# Fitting a helical minibinder to an acidic Hsp20 surface

How does a small protein grip a surface where a few hydrophobic side chains lie among many carboxylates? Covering valine and isoleucine is generally favorable, but stripping water from aspartate and glutamate is costly unless they find new polar partners. That is the problem posed by the strands and loops of our target, an Hsp20/alpha crystallin family protein from Halobacteria.

Here is the target sequence: METPPELEAAASEREEITITKREYDDEQIIAVDFGPVVGEVELDVVDDTAIVVAGDRQLEFDVPPDADDVTVNDGILTIKN

And here is the starting minibinder, 72 residues long: SRSETGYNIAKQIVALYKAQNGDNLDEKDFEKFVEQNLDGHIKASGLTFSDKQVRIAVKLAKILFRMLKRNQ

Backbone model:
Amino acid sequence: METPPELEAAASEREEITITKREYDDEQIIAVDFGPVVGEVELDVVDDTAIVVAGDRQLEFDVPPDADDVTVNDGILTIKN
Amino acid sequence: SRSETGYNIAKQIVALYKAQNGDNLDEKDFEKFVEQNLDGHIKASGLTFSDKQVRIAVKLAKILFRMLKRNQ
């Protein structure tokens, strides 16, 4: 499972955004922390396009075709396969 | 980009609704407000939105509205 390029671009542009990728035998987990300033992170999905509102910022990315789950918990966006 | 324009339109629609309704924020009424005002804002932008882009803008407006209500 590849990290969505829009998330990589956001992390490259802003130091407060951290992407962590963990690889296990049968799964991968991508976790995105938008930093302490944002307060609230919301996620919705339209036709396999994920929409994230984090503080006053918005981004869209295609849900990876092999992803099983895309969620937000405690301000952390998680993509799992 | 159309993504940024859609987000800015969503913000404008929420701000307009808040200006007209003050603290009387009703989600069903807001959904009707979006239906009545979204196309006009898209036309004013000078851009053409696909059906998917329109649905994304609607979802963004609803997200922003719920965030506004939580901070009320």

Each round mutates the best design so far, which we call the template. Every structure and outcome we discuss is a computed prediction, with no experiment behind it.

## Round 1: I56F

With I56F, predicted affinity falls sharply. In the template, Ile56 on the binder's third helix rests against the target's Val46, Ile51 and Glu60. With phenylalanine there, the binder can no longer be placed reliably. Both side chains are hydrophobic, so the likely trouble is the ring's size and shape. We keep isoleucine.

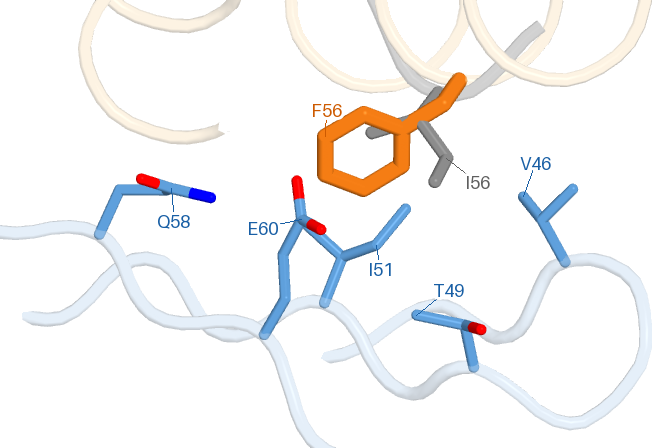
I56F is laid onto the template's pose near target Val46, Ile51 and Glu60, with the old side chain gray, the new one orange and target residues blue. Each close-up shows one of several predicted models, with close polar atoms joined by dashes; some don't hold up in repeat predictions, and the text doesn't count them.

## Round 2: Y7F

Y7F raises predicted affinity. Tyr7, on the binder's first helix, lies against target Gln58 and hydrogen-bonds to the backbone of target Asp56. Phenylalanine gives up that bond but contacts a wider stretch of the target: Val53, Asp56, Arg57 and Gln58. Perhaps the ring settles more easily without a hydroxyl to satisfy. Phe7 enters the template.

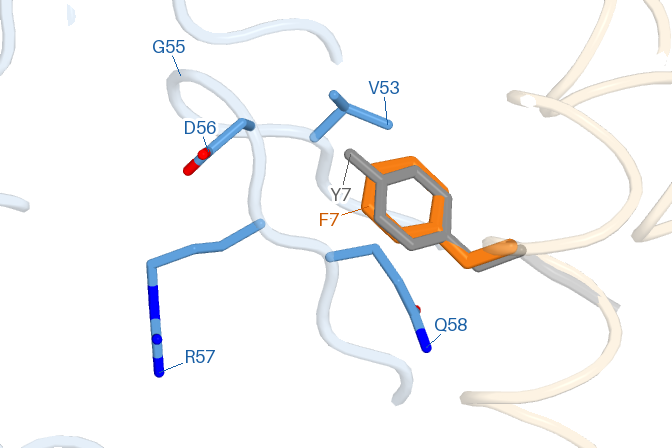
Y7F is shown beside target Val53, Asp56, Arg57 and Gln58.

## Round 3: I56F

On the new template, I56F again sends predicted affinity far down. Isoleucine's fit against target Val46, Ile51 and Glu60 gives way to an uncertain binding mode. Improving helix 1 has apparently done nothing to accommodate a ring here, and the template stands.

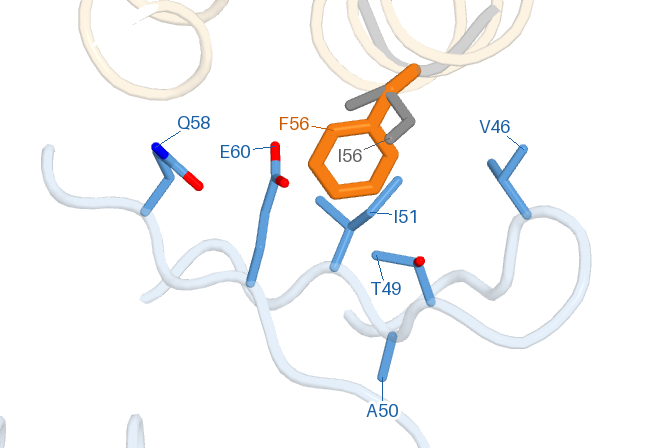
I56F is overlaid on the template's pose among target Val46, Thr49, Ile51 and Glu60.

## Round 4: F7W+R66K

Predicted affinity falls with F7W+R66K. Tryptophan still meets target Val53, Arg57 and Gln58, but loses Asp56. On helix 3, Lys66 forms a salt bridge to target Glu42, where arginine had no lasting partner. The larger ring may fit less well, although we cannot separate the two mutations. Neither is kept.

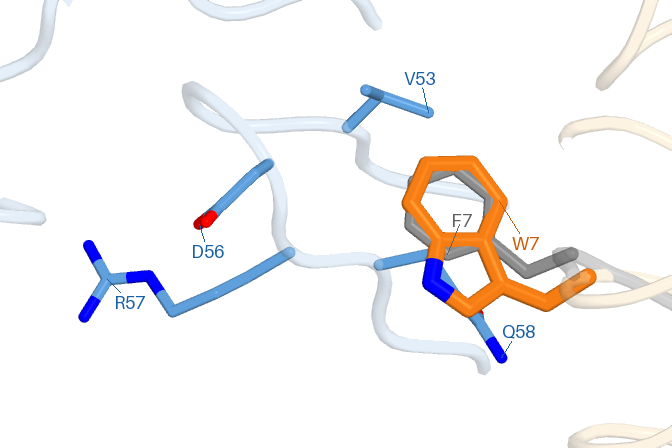
F7W appears against target Val53, Asp56, Arg57 and Gln58.

## Round 5: L64N

L64N brings a large fall in predicted affinity. Leu64, on helix 3, only grazes target Val53, and asparagine makes no persistent contact. Elsewhere, binder Ser3 loses its hydrogen bond to target Gln58, and binder Met67 loses contact with target Glu40. This suggests that leucine helps hold the helices in position, a poor job for polar, helix-disfavoring asparagine. Leucine stays.

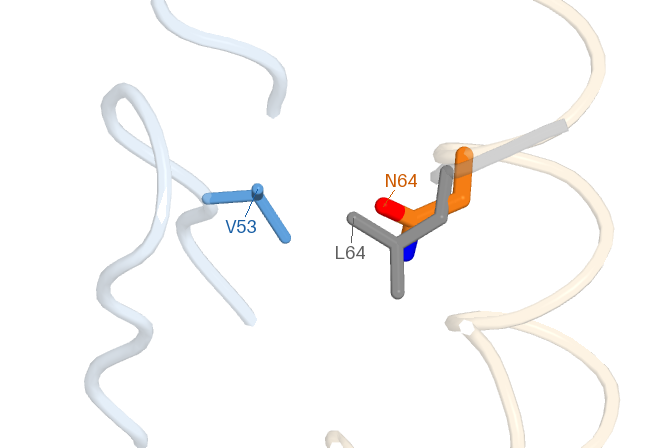
L64N is drawn next to target Val53.

## Round 6: K59Y

With K59Y, predicted affinity drops steeply. Lys59, on helix 3, lies along target Asp44 and forms a salt bridge with it, whereas the tyrosine variant has no well-defined placement. A flexible cation plausibly suits this carboxylate much better than a bulky neutral ring. The template keeps its lysine.

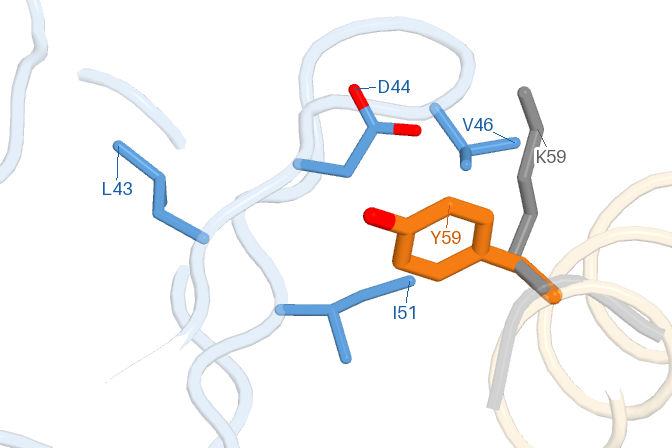
K59Y is shown with target Asp44, Val46 and Ile51.

## Round 7: E4L

E4L lowers predicted affinity greatly. Glu4, on helix 1, merely brushes target Gln58, yet with leucine the whole arrangement becomes uncertain. The contacts do not explain so large an effect. We retain glutamate.

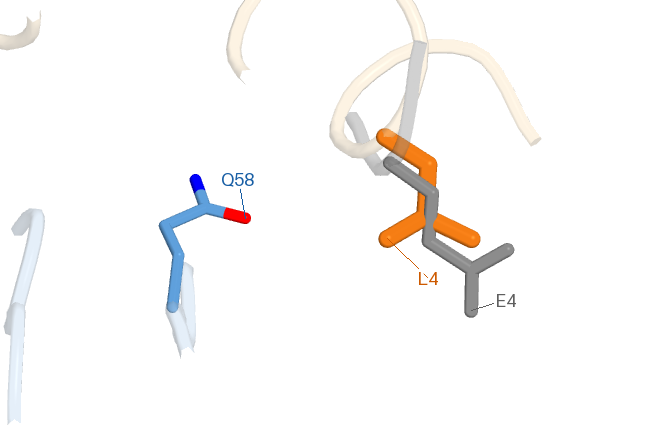
E4L appears beside target Gln58.

## Round 8: L60Y

Predicted affinity rises with L60Y. In the template, Leu60 on helix 3 contacts target Ile51. Tyrosine keeps that contact, extends across the target's Val53, Gln58 and Glu60, and hydrogen-bonds to that glutamate. It seems well matched to a mixed surface, offering a ring to the hydrophobic side chains and a hydroxyl to the carboxylate. Tyr60 is carried forward.

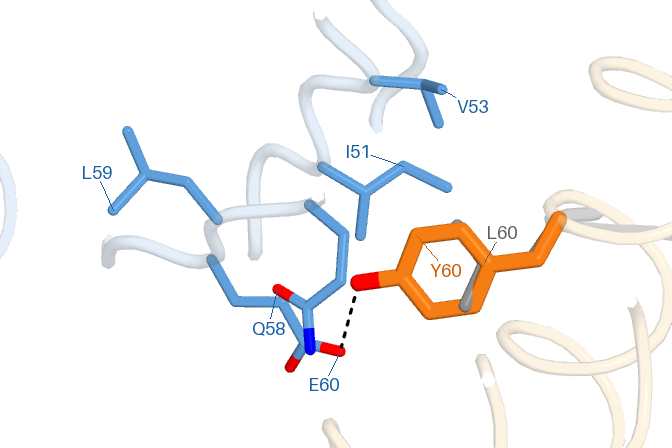
L60Y is shown among target Ile51, Val53, Gln58 and Glu60.

## Round 9: L16E+N71H

Together, L16E+N71H lift predicted affinity. Position 16, on helix 1, has no sustained target contact as either residue. At the end of helix 3, His71 leans against target Glu40 and hydrogen-bonds to it, where asparagine had no stable partner. That contact may help, but so might an indirect effect of Glu16. Both mutations join the template.

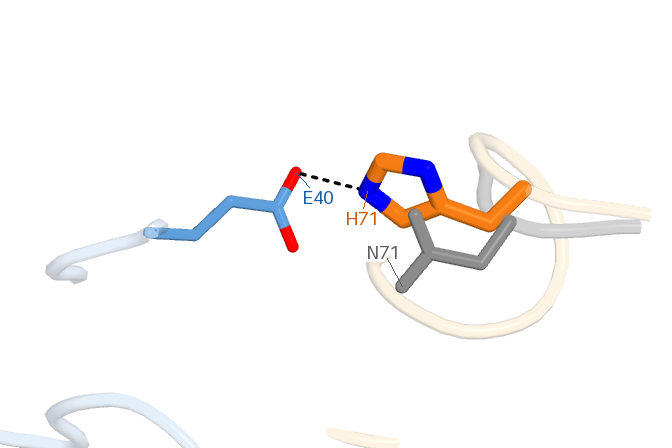
N71H is drawn with target Glu40.

## Round 10: I56F

In this background too, predicted affinity falls a long way with I56F. This time we can inspect the contacts: the ring retains isoleucine's target neighbors, Val46, Thr49 and Ile51, and adds Glu60. However, the binder's Ser3, Arg55 and Lys59 lose their packing against target Glu60, Val46 and Asp44, respectively. The ring appears to fit at the expense of the surrounding interface, consistent with rounds 1 and 3. Ile56 remains.

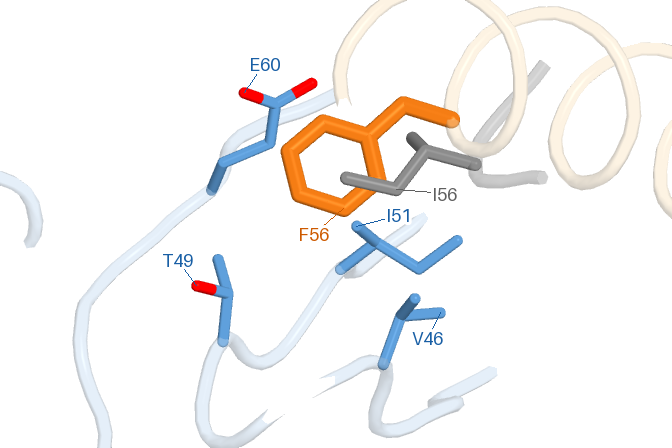
I56F is seen with target Val46, Thr49, Ile51 and Glu60.

## Round 11: K52Y

K52Y causes a steep fall in predicted affinity. Lys52, on helix 3, hydrogen-bonds to target Thr49. Tyrosine preserves that bond, adds one to the backbone of target Val46, and rests against the target's Val46 and Asp47. Meanwhile, packing is lost between binder Ser3 and target Glu60, and between binder Ile56 and target Ile51. Those losses, and perhaps the removal of a positive charge, seem to outweigh the local gains. We keep lysine.

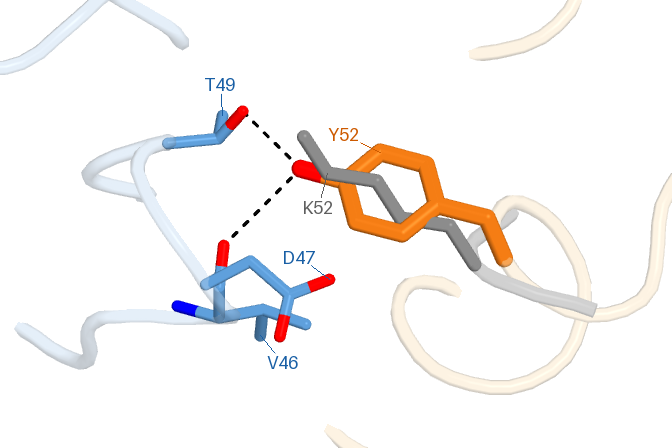
K52Y appears beside target Val46, Asp47 and Thr49.

## Round 12: Q53E+H71N

Predicted affinity holds roughly level with Q53E+H71N. Binder position 53, on helix 3, engages the target consistently in neither form. Asn71 loses histidine's packing against target Glu40 but now supplies a hydrogen bond to it. Histidine may therefore be dispensable, unless the two mutations offset each other. The template is unchanged.

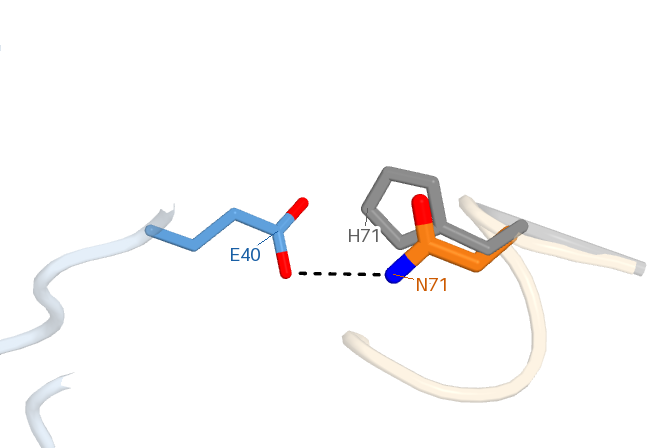
H71N is shown next to target Glu40.

## Round 13: F7D

With F7D, predicted affinity plunges. Phe7 covers target Val53, Asp56, Arg57 and Gln58, while the aspartate variant finds no dependable position. The probable reasons are the loss of the ring's broad face and the arrival of a negative charge near target Asp56. Phenylalanine stays.

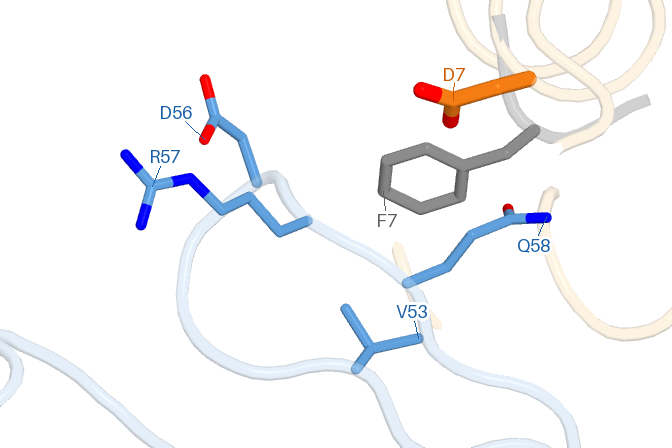
F7D is drawn against target Val53, Asp56, Arg57 and Gln58.

## Round 14: Y60L+I63Y

Y60L+I63Y cuts predicted affinity severely. In the template, Tyr60 spans target Ile51, Val53, Gln58 and Glu60, while Ile63, a helical turn away, meets target Glu42 and Val53. The variant's placement is unresolved. Round 8 already favors tyrosine at binder position 60, but earlier templates dock with leucine there, so crowding by Tyr63 may add to the damage. Neither mutation is retained.

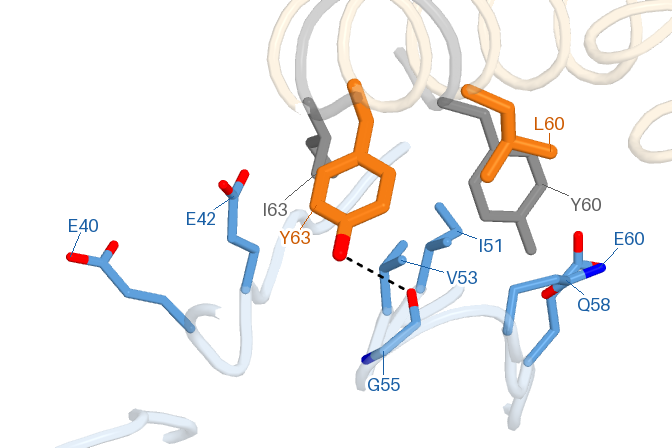
Y60L+I63Y is shown with target Glu42, Ile51, Val53, Gln58 and Glu60.

## Round 15: S3K+I56R

Predicted affinity falls heavily with S3K+I56R. Ser3, on helix 1, hydrogen-bonds to target Gln58 and Glu60, and Ile56 sits against target Val46, Thr49 and Ile51. With long cations at both positions, no convincing complex emerges. Either mutation could be responsible, but added positive charge seems no substitute for local fit, even on an acidic target. The template stands.

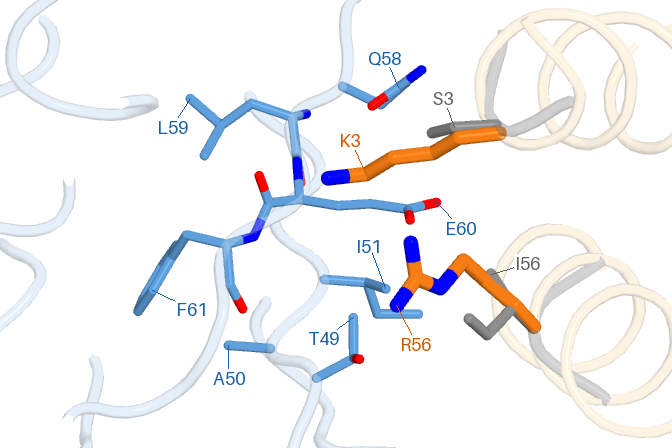
S3K+I56R is laid onto the template's pose near target Thr49, Ile51, Gln58 and Glu60.

## Round 16: S3L+F7D

S3L+F7D produces a large drop in predicted affinity. Leucine's side chain cannot reproduce serine's hydrogen bonds to target Gln58 and Glu60, aspartate replaces the ring over target Val53 and its neighbors, and the binder's position becomes uncertain. Because F7D alone has a similar outcome in round 13, we learn little about S3L. Both are set aside.

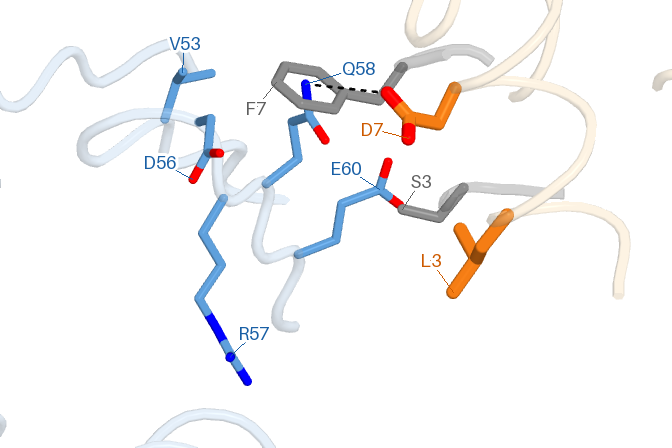
S3L+F7D appears with target Val53, Asp56, Arg57, Gln58 and Glu60.

## What this target asks of a binder

The best design is the template from round 9, which carries Y7F+L16E+L60Y+N71H. Its predicted affinity is far above that of the start, and its interface is modelled with confidence.

Here is its sequence: SRSETGFNIAKQIVAEYKAQNGDNLDEKDFEKFVEQNLDGHIKASGLTFSDKQVRIAVKYAKILFRMLKRHQ

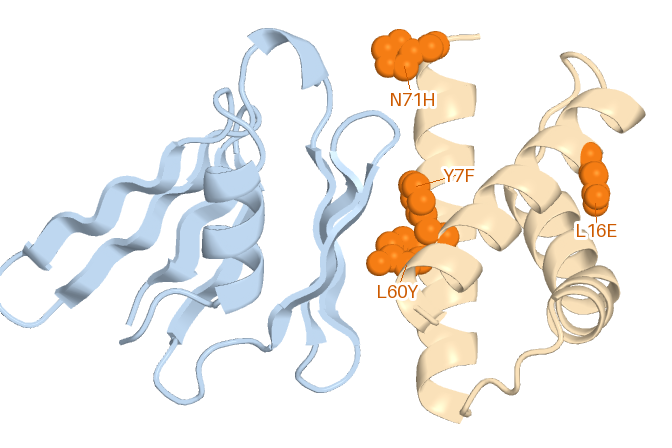
The final complex shows the target in pale blue and the binder in pale orange, with side chains that differ from the start as orange spheres.

The predictions favor a closely fitted hydrophobic center over the target's Val46, Ile51 and Val53. The binder supplies it with compact isoleucines at positions 56 and 63, phenylalanine at 7, methionine at 67, and a tyrosine at 60 that also hydrogen-bonds to target Glu60.

Around that center, they favor well-placed polar partners. The binder's Arg55 pairs with target Asp47, its Lys59 with target Asp44, and its Arg70 with target Glu40 and Glu42. Binder Ser3, Lys52 and His71 add hydrogen bonds, and asparagine may serve equally at 71.

On the binder, the predictions argue against a bulky ring at 56, tyrosine in place of lysine at 52 or 59, and aspartate at 7. They also favor keeping Glu4 and Leu64, despite their slight contact with the target. Above all, they favor side chains that fit their own patch while leaving the rest of the interface in place.